Side-chain replacements in an antibody Fv against MtmC2

The target was monomethylamine corrinoid protein 2 (MtmC2) from Methanosarcina mazei: MTNTEIFNKLTNAIVTQDIAGCAKLTQEALDAGISPLDIITKGLSPGMKIIGDKFEAAEIFLPQIMMSGKAMSSAMEILTPELEKTKVEGEEGTGLAITFVAEGDIHDIGHRLVTTMLGANGFDILDLGVDVLNETVIEEAAKRKGQKIILVGSALMTTSMLGQKDLMDRLREENLRDSVKCMFGGAPVSDKWIDEIGADATAENAAEAAKVALNVMK

The starting antibody Fv was: VH: QVQLVESGGGVVQPGRSLRLSCAASGFTFSRYAMHWVRQAPGKGLEWVAIISFHGDYKYSVDSVKGRFTISRDNSKNTLFLQMNSLRAEDTAVYYCARYYDYSGAFDVWGQGTTVTVSS VL: QSVLTQPPSVSAAPGQKVTISCSGSSSNIGKNYVYWYQQLPGTAPKLLIYDNNKRPSGIPDRFSGSKSGTSTTLGITGLQTGDEADYYCGAWDSSLSAWVFGGGTKLTVL

A model of the two together, with the target as the first chain:
């Protein structure tokens, strides 16, 4: 089987919600010597783009995008250890994206898609999940001082948005502000708010978030 | 202490409407996608509908499309099912269920509310 | 008719082992994770097995799940009278765009 045939099968497994097939094909691609990054960028990520475009066009609905997301997650469980091994061996990436949903906010579908799109665009990923305390974000950033890091947080509610200001204040207090880039998104987040709290950027959706993050990390 | 409690079931004639409610407690309701699942008398389980965390996205089984509408009010920790144009085959116990996205399973179920559609 | 096929009933004595089979197709069990639910008489279903073979917290290890091809099996060892219930398999079906279940298996502990 050619690498192109393997990538097309991976793409199709995502688009058709073939969770078991996606995991199997991912392992077969690794066994064939294909790099984890190529598996993501040439096989898996094109599938997520197709499914996202179909969802936006109302050709598929919530269950299909959720199941395609689960297929992607199952492949990433296989690939993440391999990416970390490659990184340790001196591979230079775009940087580390630490992704999280603010405390009191659980916009998980959007968060997963943002995280997936960042990984697909070459970022190493540390996904902290949902309902994440600012203390946890600070701790993870402090551990990795000196690395090329972007913090990617989202909020859906005004109370969660106030937590973004607290995070920025604490980064300054801990002398970490200049060590990281900070991008925040979500329905209540505006350019005015980003300027007010002294963050680096915002984005309106997952695809834009990946583009903005690449630009900020230049 | 995680709990789901359905209400609003009853006996109605074909063609009529009914609204079911499901009260959630003991967890952060807005963090979970929610489902309705039904069970006809003496029969197995049938999935009915899903709604996303904030209610922006909804989807239902073909047999109820255009007739049933799932909705939620996160400020009241309540899930709803508006059932219009009821048919005899809609007779069932209706359960609300929590969808734990990381497991992909219906991990918490309510006790159910009975809907009977008959002349 | 149920999309997934289960035997209508099984029985065994306390302390013994039973298995409950569930057959589907390439569009459901063949592609997707399988889940098992226990429904005690007069109660709501309860999640017993997820992602083919994993147990939620609080489910004893005498309950087990496995999957092969388009079929899945629930295993119960050390049967207790409290295990008497209806058992349902479930999965996402990619062709129907729906979560589908088996017709249920009534376990009797004699």
């Amino acid at each position: 089987m050619t690498n192109t045939e393997i990538f097309n099968k991976l793409t199709n497994a995502i688009v058709t919600q073939d969770i078991a097939g996606c995991a199997k094909l991912t392992q077969e691609a690794l066994d064939a010597g294909i790099s984890p990054l190529d598996i993501i960028t040439k096989g898996l990520s094109p599938g997520m783009k197709i499914i996202g475009d179909k969802f936006e066009a109302a050709e598929i609905f919530l269950p299909q995008i959720m199941m395609s997301g689960k297929a992607m997650s199952s492949a990433m469980e296989i690939l993440t250890p391999e990416l970390e091994k490659t990184k340790v061996e001196g591979e230079e990436g775009t940087g580390l994206a630490i992704t999280f949903v603010a405390e009191g906010d659980i916009h998980d579908i959007g968060h997963r898609l943002v995280t997936t799109m960042l990984g697909a665009n070459g970022f190493d990923i540390l996904d902290l999940g949902v309902d994440v305390l600012n203390e946890t974000v600070i701790e993870e950033a402090a551990k990795r001082k000196g690395q090329k890091i972007i913090l990617v947080g989202s909020a859906l509610m005004t109370t969660s948005m106030l937590g973004q200001k607290d995070l920025m204040d604490r980064l300054r207090e801990e002398n970490l502000r200049d060590s990281v880039k900070c991008m925040f998104g979500g329905a209540p987040v505006s350019d005015k708010w980003i300027d007010e709290i002294g963050a680096d950027a915002t984005a309106e959706n997952a695809a834009e978030a990946a583009k903005v993050a690449l630009n900020v990390m230049k | 202490q995680v709990q789901l409690v359905e209400s609003g079931g009853g006996v109605v004639q074909p063609g009529r409407s009914l609204r079911l409610s499901c009260a959630a407690s003991g967890f952060t309701f807005s963090r979970y996608a929610m489902h309705w699942v039904r069970q006809a008398p003496g029969k197995g389980l049938e999935w009915v509908a899903i709604i996303s965390f904030h209610g922006d996205y909804k989807y239902s089984v073909d047999s109820v499309k255009g007739r049933f509408t799932i909705s939620r009010d996160n400020s009241k920790n309540t899930l709803f099912l508006q059932m219009n144009s009821l048919r005899a085959e809609d007779t069932a116990v209706y359960y609300c269920a929590r969808y734990y996205d990381y497991s992909g399973a219906f991990d918490v179920w309510g006790q159910g509310t009975t809907v009977t559609v008959s002349s | 008719q149920s999309v997934l096929t289960q035997p209508p009933s099984v029985s065994a004595a306390p302390g013994q082992k039973v298995t409950i089979s569930c057959s589907g197709s390439s569009s459901n069990i063949g592609k997707n994770y399988v889940y098992w639910y226990q429904q005690l008489p007069g109660t709501a279903p309860k999640l017993l097995i997820y992602d083919n073979n994993k147990r939620p917290s609080g489910i004893p290890d005498r309950f087990s799940g496995s999957k092969s091809g388009t079929s899945t099996t629930l295993g119960i060892t050390g049967l207790q009278t409290g295990d008497e219930a209806d058992y349902y398999c479930g999965a996402w079906d990619s062709s129907l765009s729906a979560w589908v279940f088996g017709g249920g298996t009534k376990l009797t502990v004699l």

Structures and outcomes were computed, not measured, with each effect read from how a prediction model rated the competing interfaces.

1. The first variant carried H:R31S in CDR-H1 (H: and L: mark the heavy and light chains, each numbered sequentially, and target residues have no prefix). The arginine lay against I106 and formed a salt bridge with D131. The variant ranked level with the starting design, which remained the baseline. Serine hydrogen-bonded to the backbone of G104, H:Y32 replaced H:F53 against I106, and H:F53 reached M157, while H:Y102 lost K70 and R112. These gains and losses may have cancelled out.

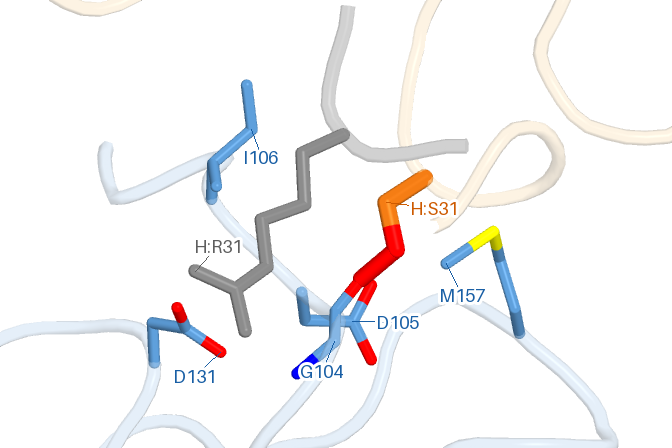
H:R31S near G104, I106 and D131, with the old side chain gray, the new one orange and target residues blue. The close-ups each come from a single predicted structure, whose polar contacts are dashed; the text follows the consensus of the predictions, so the two can differ.

2. L:D51T replaced the CDR-L2 aspartate that formed a salt bridge with K70. It was predicted to weaken binding and was dropped. The model could not place this variant reliably, so its contacts were unknown. A neutral threonine cannot balance a lysine's charge, which probably explained the loss.

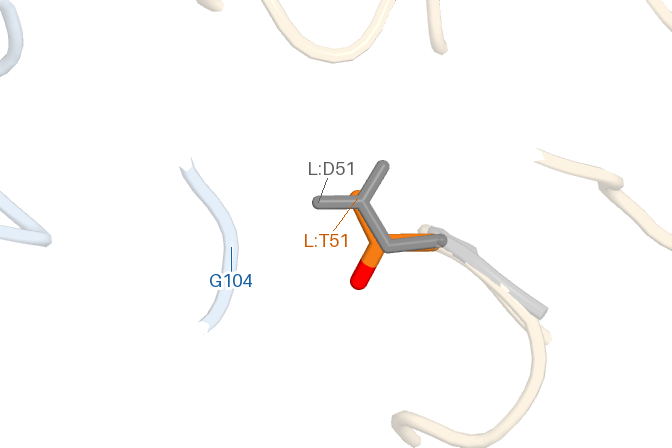
L:D51T with target G104, the old binder laid onto the new pose.

3. H:I50V shortened a CDR-H2 side chain that rested against L62, P63 and M66. This variant outperformed the baseline by a wide margin in silico and took its place. Valine kept L62 and M66 but gave up P63, and L:W99 gained contact with M66. Removing one methylene group may have let this hydrophobic patch settle more snugly between the two antibody chains.

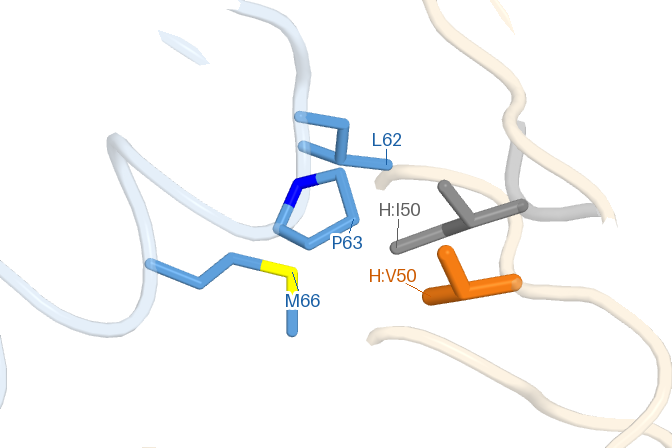
H:I50V beside L62, P63 and M66.

4. In H:V50L/H:D56K/H:S103E, the outgoing valine touched L62 and M66, the aspartate had no consistent partner, and the CDR-H3 serine grazed K70. The combination ranked worse and was discarded. Leucine reached P63, as isoleucine had. H:K56 paired with target E103 and touched M157, H:E103 made no lasting contact, and H:Y102 lost K70 and R112. Renewed crowding at heavy position 50 would fit the previous result, but either new charge could also have contributed.

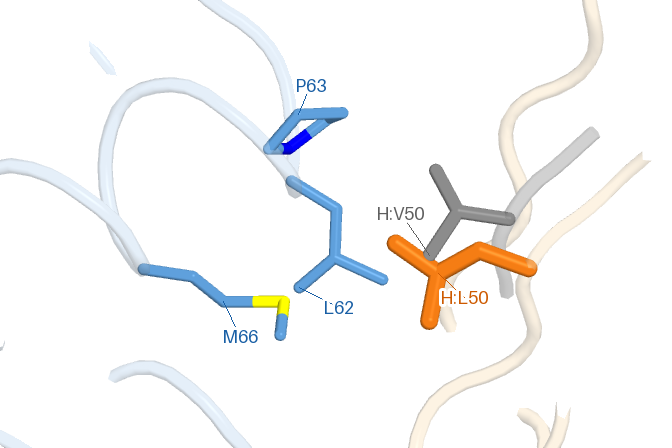
H:V50L beside L62, P63 and M66.

5. The next variant was H:T28H/H:R31D/H:D101V. In the baseline, H:T28 had no regular target contact, H:R31 only brushed G129 and V130, and H:D101 in CDR-H3 formed a salt bridge with R112. The replacements were expected to reduce affinity sharply, and none was kept. No dependable complex emerged. Losing the salt bridge and bringing an acid near D131 were both possible causes, although neither was tested separately here.

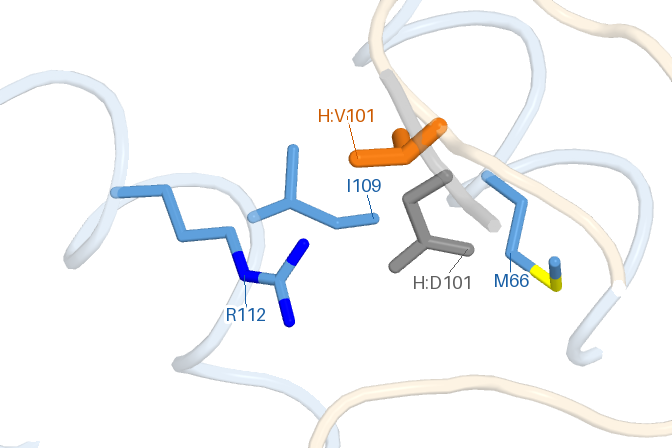
H:D101V with M66, I109 and R112.

6. H:R31S/H:A33V/L:G90Q altered two CDR-H1 residues and one in CDR-L3. The arginine skimmed G129 and V130, the alanine just reached M66, and the glycine had no stable contact. Predicted to strengthen binding slightly, this variant became the baseline. H:V33 now sat against M66, while H:S31 and L:Q90 did not engage the target. Better cover for the methionine was a plausible reason, but the gain belonged to the three replacements together.

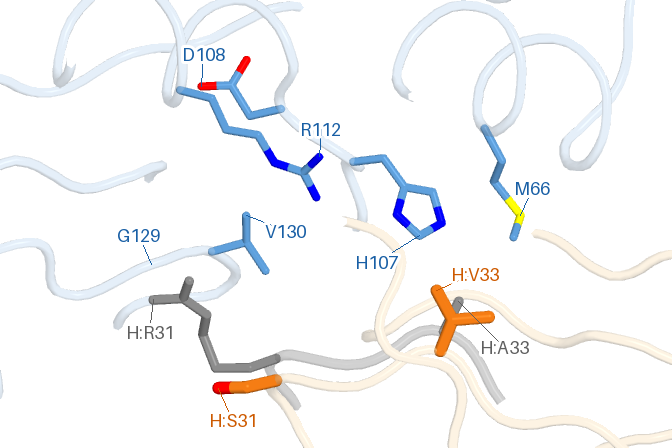
H:R31S and H:A33V with M66, G129, V130 and nearby target residues.

7. H:Y57R/H:Y59I/L:W92A exchanged three aromatic residues. In CDR-H2, H:Y57 contacted F55, L62, D105 and M157, and H:Y59 covered F61 and P63. L:W92 in CDR-L3 lay over P63 and M67. By the model, the variant was far less likely to bind, so the baseline stood. Its position on the target was uncertain. Broad rings suit such a nonpolar surface, and a charged side chain and two smaller ones probably could not cover it as well.

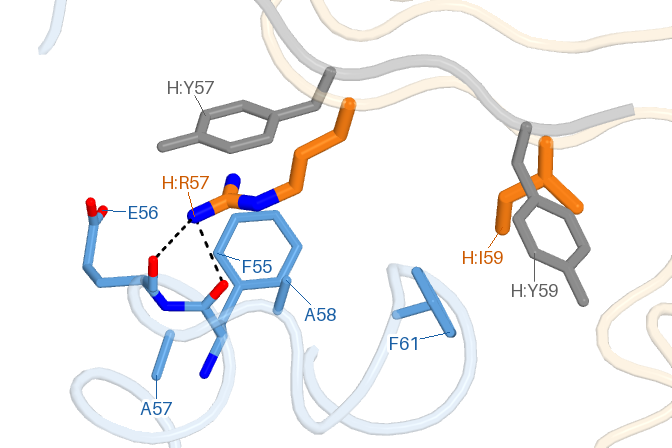
H:Y57R and H:Y59I near F55 and F61, the old binder laid onto the new pose.

8. H:S31R/H:D56S/H:G104A touched each heavy-chain CDR. Of the old residues, only H:D56 steadily engaged the target, through a backbone hydrogen bond to D105 that left two negative charges close together. The ranking hardly moved, and the variant was set aside. H:A104 met K70, H:F53 reached D131, and neither H:R31 nor H:S56 held a contact. Removing the aspartate may have traded a useful bond for relief from repulsion.

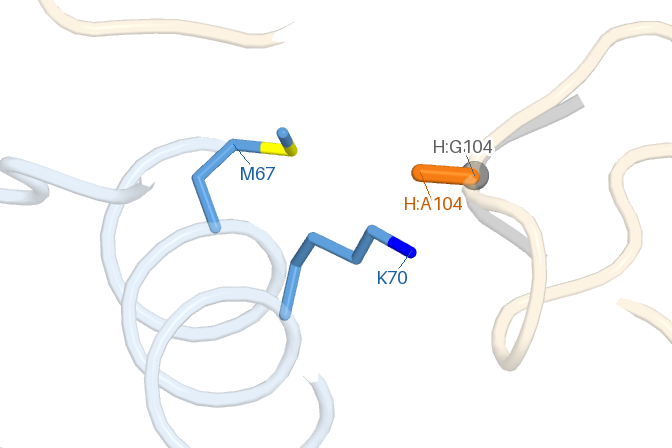
H:G104A beside M67 and K70.

9. H:F53L/H:Y57V/L:W92M put nonaromatic hydrophobic residues in place of rings. H:F53 had touched I106 and made a backbone hydrogen bond to D105, H:Y57 had spanned F55, L62, D105 and M157, and L:W92 had covered P63 and M67. The variant underperformed badly in silico and was rejected. Its contacts could not be assigned with confidence. Together with variant 7, it suggested that ring size and shape mattered beyond hydrophobicity, although neither singled out a position.

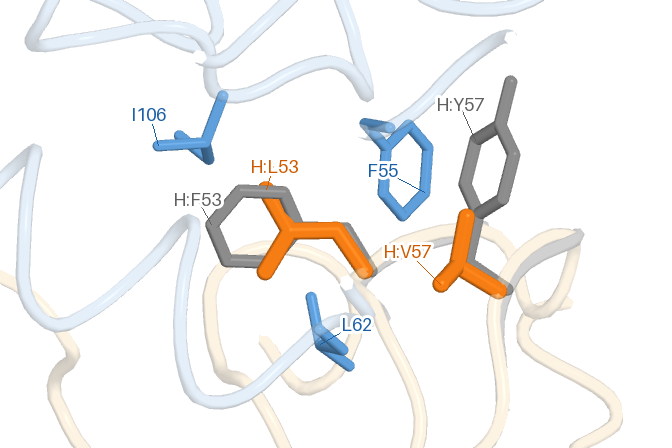
H:Y57V and H:F53L near F55, L62 and I106, the old binder laid onto the new pose.

10. H:F53Y/H:G104A added a hydroxyl to the ring beside I106 and a methyl to a CDR-H3 glycine that lacked a target partner. Predicted binding was essentially unchanged, and the baseline was retained. The tyrosine lay along I106, H107, D108 and I109 and hydrogen-bonded to H107, while the alanine again met K70. However, H:V33 lost M66, H:H54 lost its bond to D131, and H:Y102 lost R112, which may have offset the new contacts.

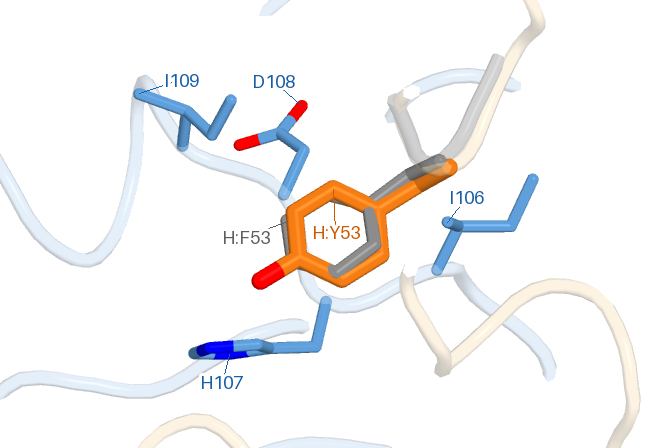
H:F53Y with I106, H107, D108 and I109, the old binder laid onto the new pose.

11. In H:S30R/H:H54S/H:G104A, the original serine lightly touched D131 and the glycine had no partner. The histidine contacted target G104 and D105, with hydrogen bonds to D105 and D131. This variant ranked slightly better and was adopted as the baseline. H:R30 still only grazed D131, H:S54 kept just target G104, and H:A104 rested against K70. The contacts did not readily explain the gain, since hydrogen bonds were lost and the same alanine had appeared in two neutral variants.

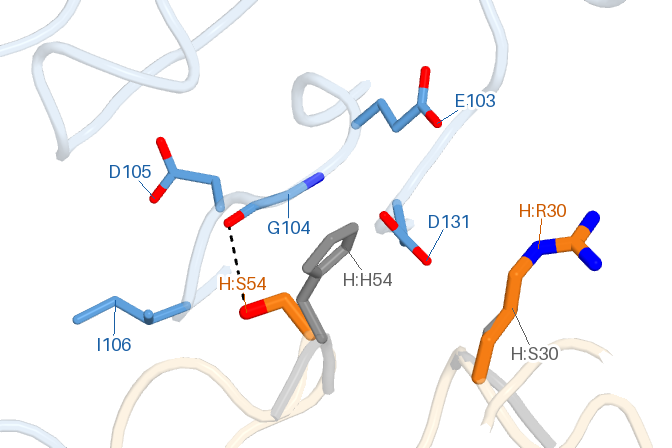
H:H54S and H:S30R near target G104, D105 and D131.

12. H:V33A/H:S54H/H:Y100H restored two starting residues and changed a CDR-H3 tyrosine that had no persistent contact. The valine had touched M66, and the serine target G104. No appreciable change in affinity was expected, and the replacements were not carried forward. H:A33 scarcely reached M66, H:H54 touched G104 and I106, and H:H100 stayed unengaged, while L:W92 exchanged P63 for Q17. Any benefits of H:V33 and H:S54 were apparently small or masked in this combination.

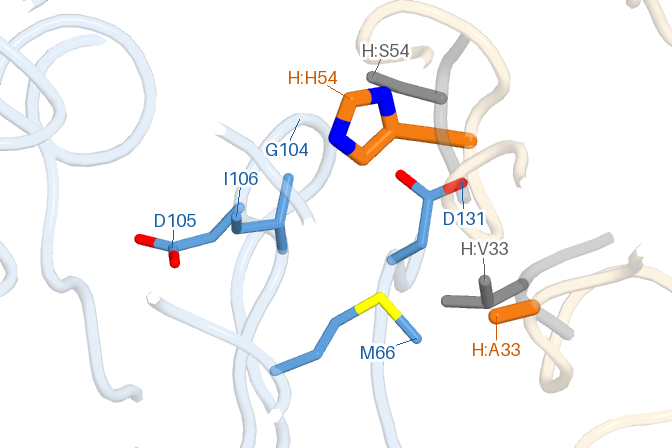
H:S54H and H:V33A with target M66, G104 and I106.

13. H:D101S removed an acid that formed a salt bridge with R112 but also sat near the like-charged D108. The variant ranked on a par with the baseline, which stayed in place. Serine hydrogen-bonded to D108 and H:F53 also reached that residue, while H:Y102 lost R112. Turning a repulsion into a hydrogen bond probably compensated for the missing salt bridge. Loss of that bridge alone was therefore an unlikely explanation for variant 5.

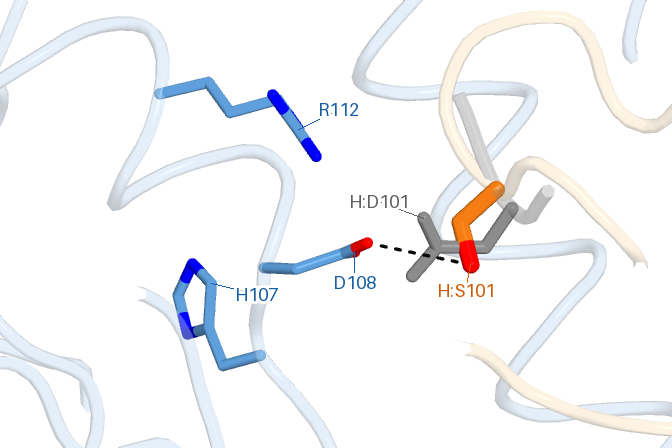
H:D101S with H107, D108 and R112.

14. H:Y102E/L:N32F/L:W99I involved CDR-H3, CDR-L1 and CDR-L3. The tyrosine had a backbone hydrogen bond to K70, a hydrogen bond to E77 and contact with R112. The asparagine brushed Q17, I19 and A20, and the tryptophan covered P63, M66 and M67. The set was predicted to weaken binding greatly and was not kept. The model found no convincing arrangement for it. Glutamate may have repelled E77, phenylalanine may have crowded its site, and isoleucine may have left the methionines exposed, but these effects could not be separated.

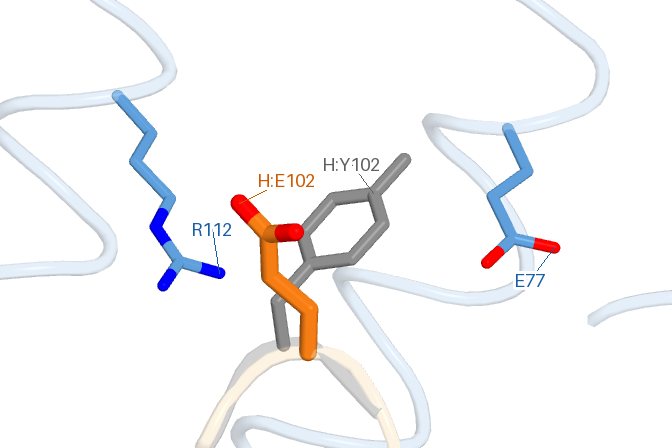
H:Y102E with E77 and R112.

The best design was variant 11, which ranked far better than the start and carried H:S30R/H:R31S/H:A33V/H:I50V/H:H54S/H:G104A/L:G90Q. Its interface was predicted with moderate confidence, and its sequence was: VH: QVQLVESGGGVVQPGRSLRLSCAASGFTFRSYVMHWVRQAPGKGLEWVAVISFSGDYKYSVDSVKGRFTISRDNSKNTLFLQMNSLRAEDTAVYYCARYYDYSAAFDVWGQGTTVTVSS VL: QSVLTQPPSVSAAPGQKVTISCSGSSSNIGKNYVYWYQQLPGTAPKLLIYDNNKRPSGIPDRFSGSKSGTSTTLGITGLQTGDEADYYCQAWDSSLSAWVFGGGTKLTVL

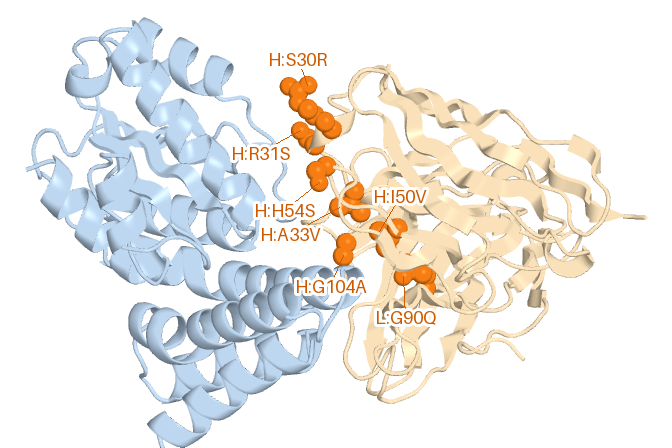
The final complex, with the target pale blue, the binder pale orange and side chains that differ from the start as orange spheres.

The predictions favored a binder that surrounded the hydrophobic patch of L62, P63, M66 and M67 with aromatic residues at H:Y57, H:Y59, H:Y99, L:W92 and L:W99. Among these rings they preferred a compact valine at heavy position 50, the only replacement that produced a large gain alone. Small nonpolar side chains at H:V33 and H:A104 met M66 and K70, though their individual value was unproven.

Around the patch, the model favored an acid at L:D51 facing K70, and the best design kept H:Y102 bonded to K70 and E77 and H:F53 against I106 and H107. Heavy position 31 accepted arginine or serine, and heavy position 101 aspartate or serine, so not every salt bridge needed preserving. The predictions argued against neutralizing L:D51, enlarging H:V50, or removing several interface rings at once, even in exchange for other hydrophobic side chains.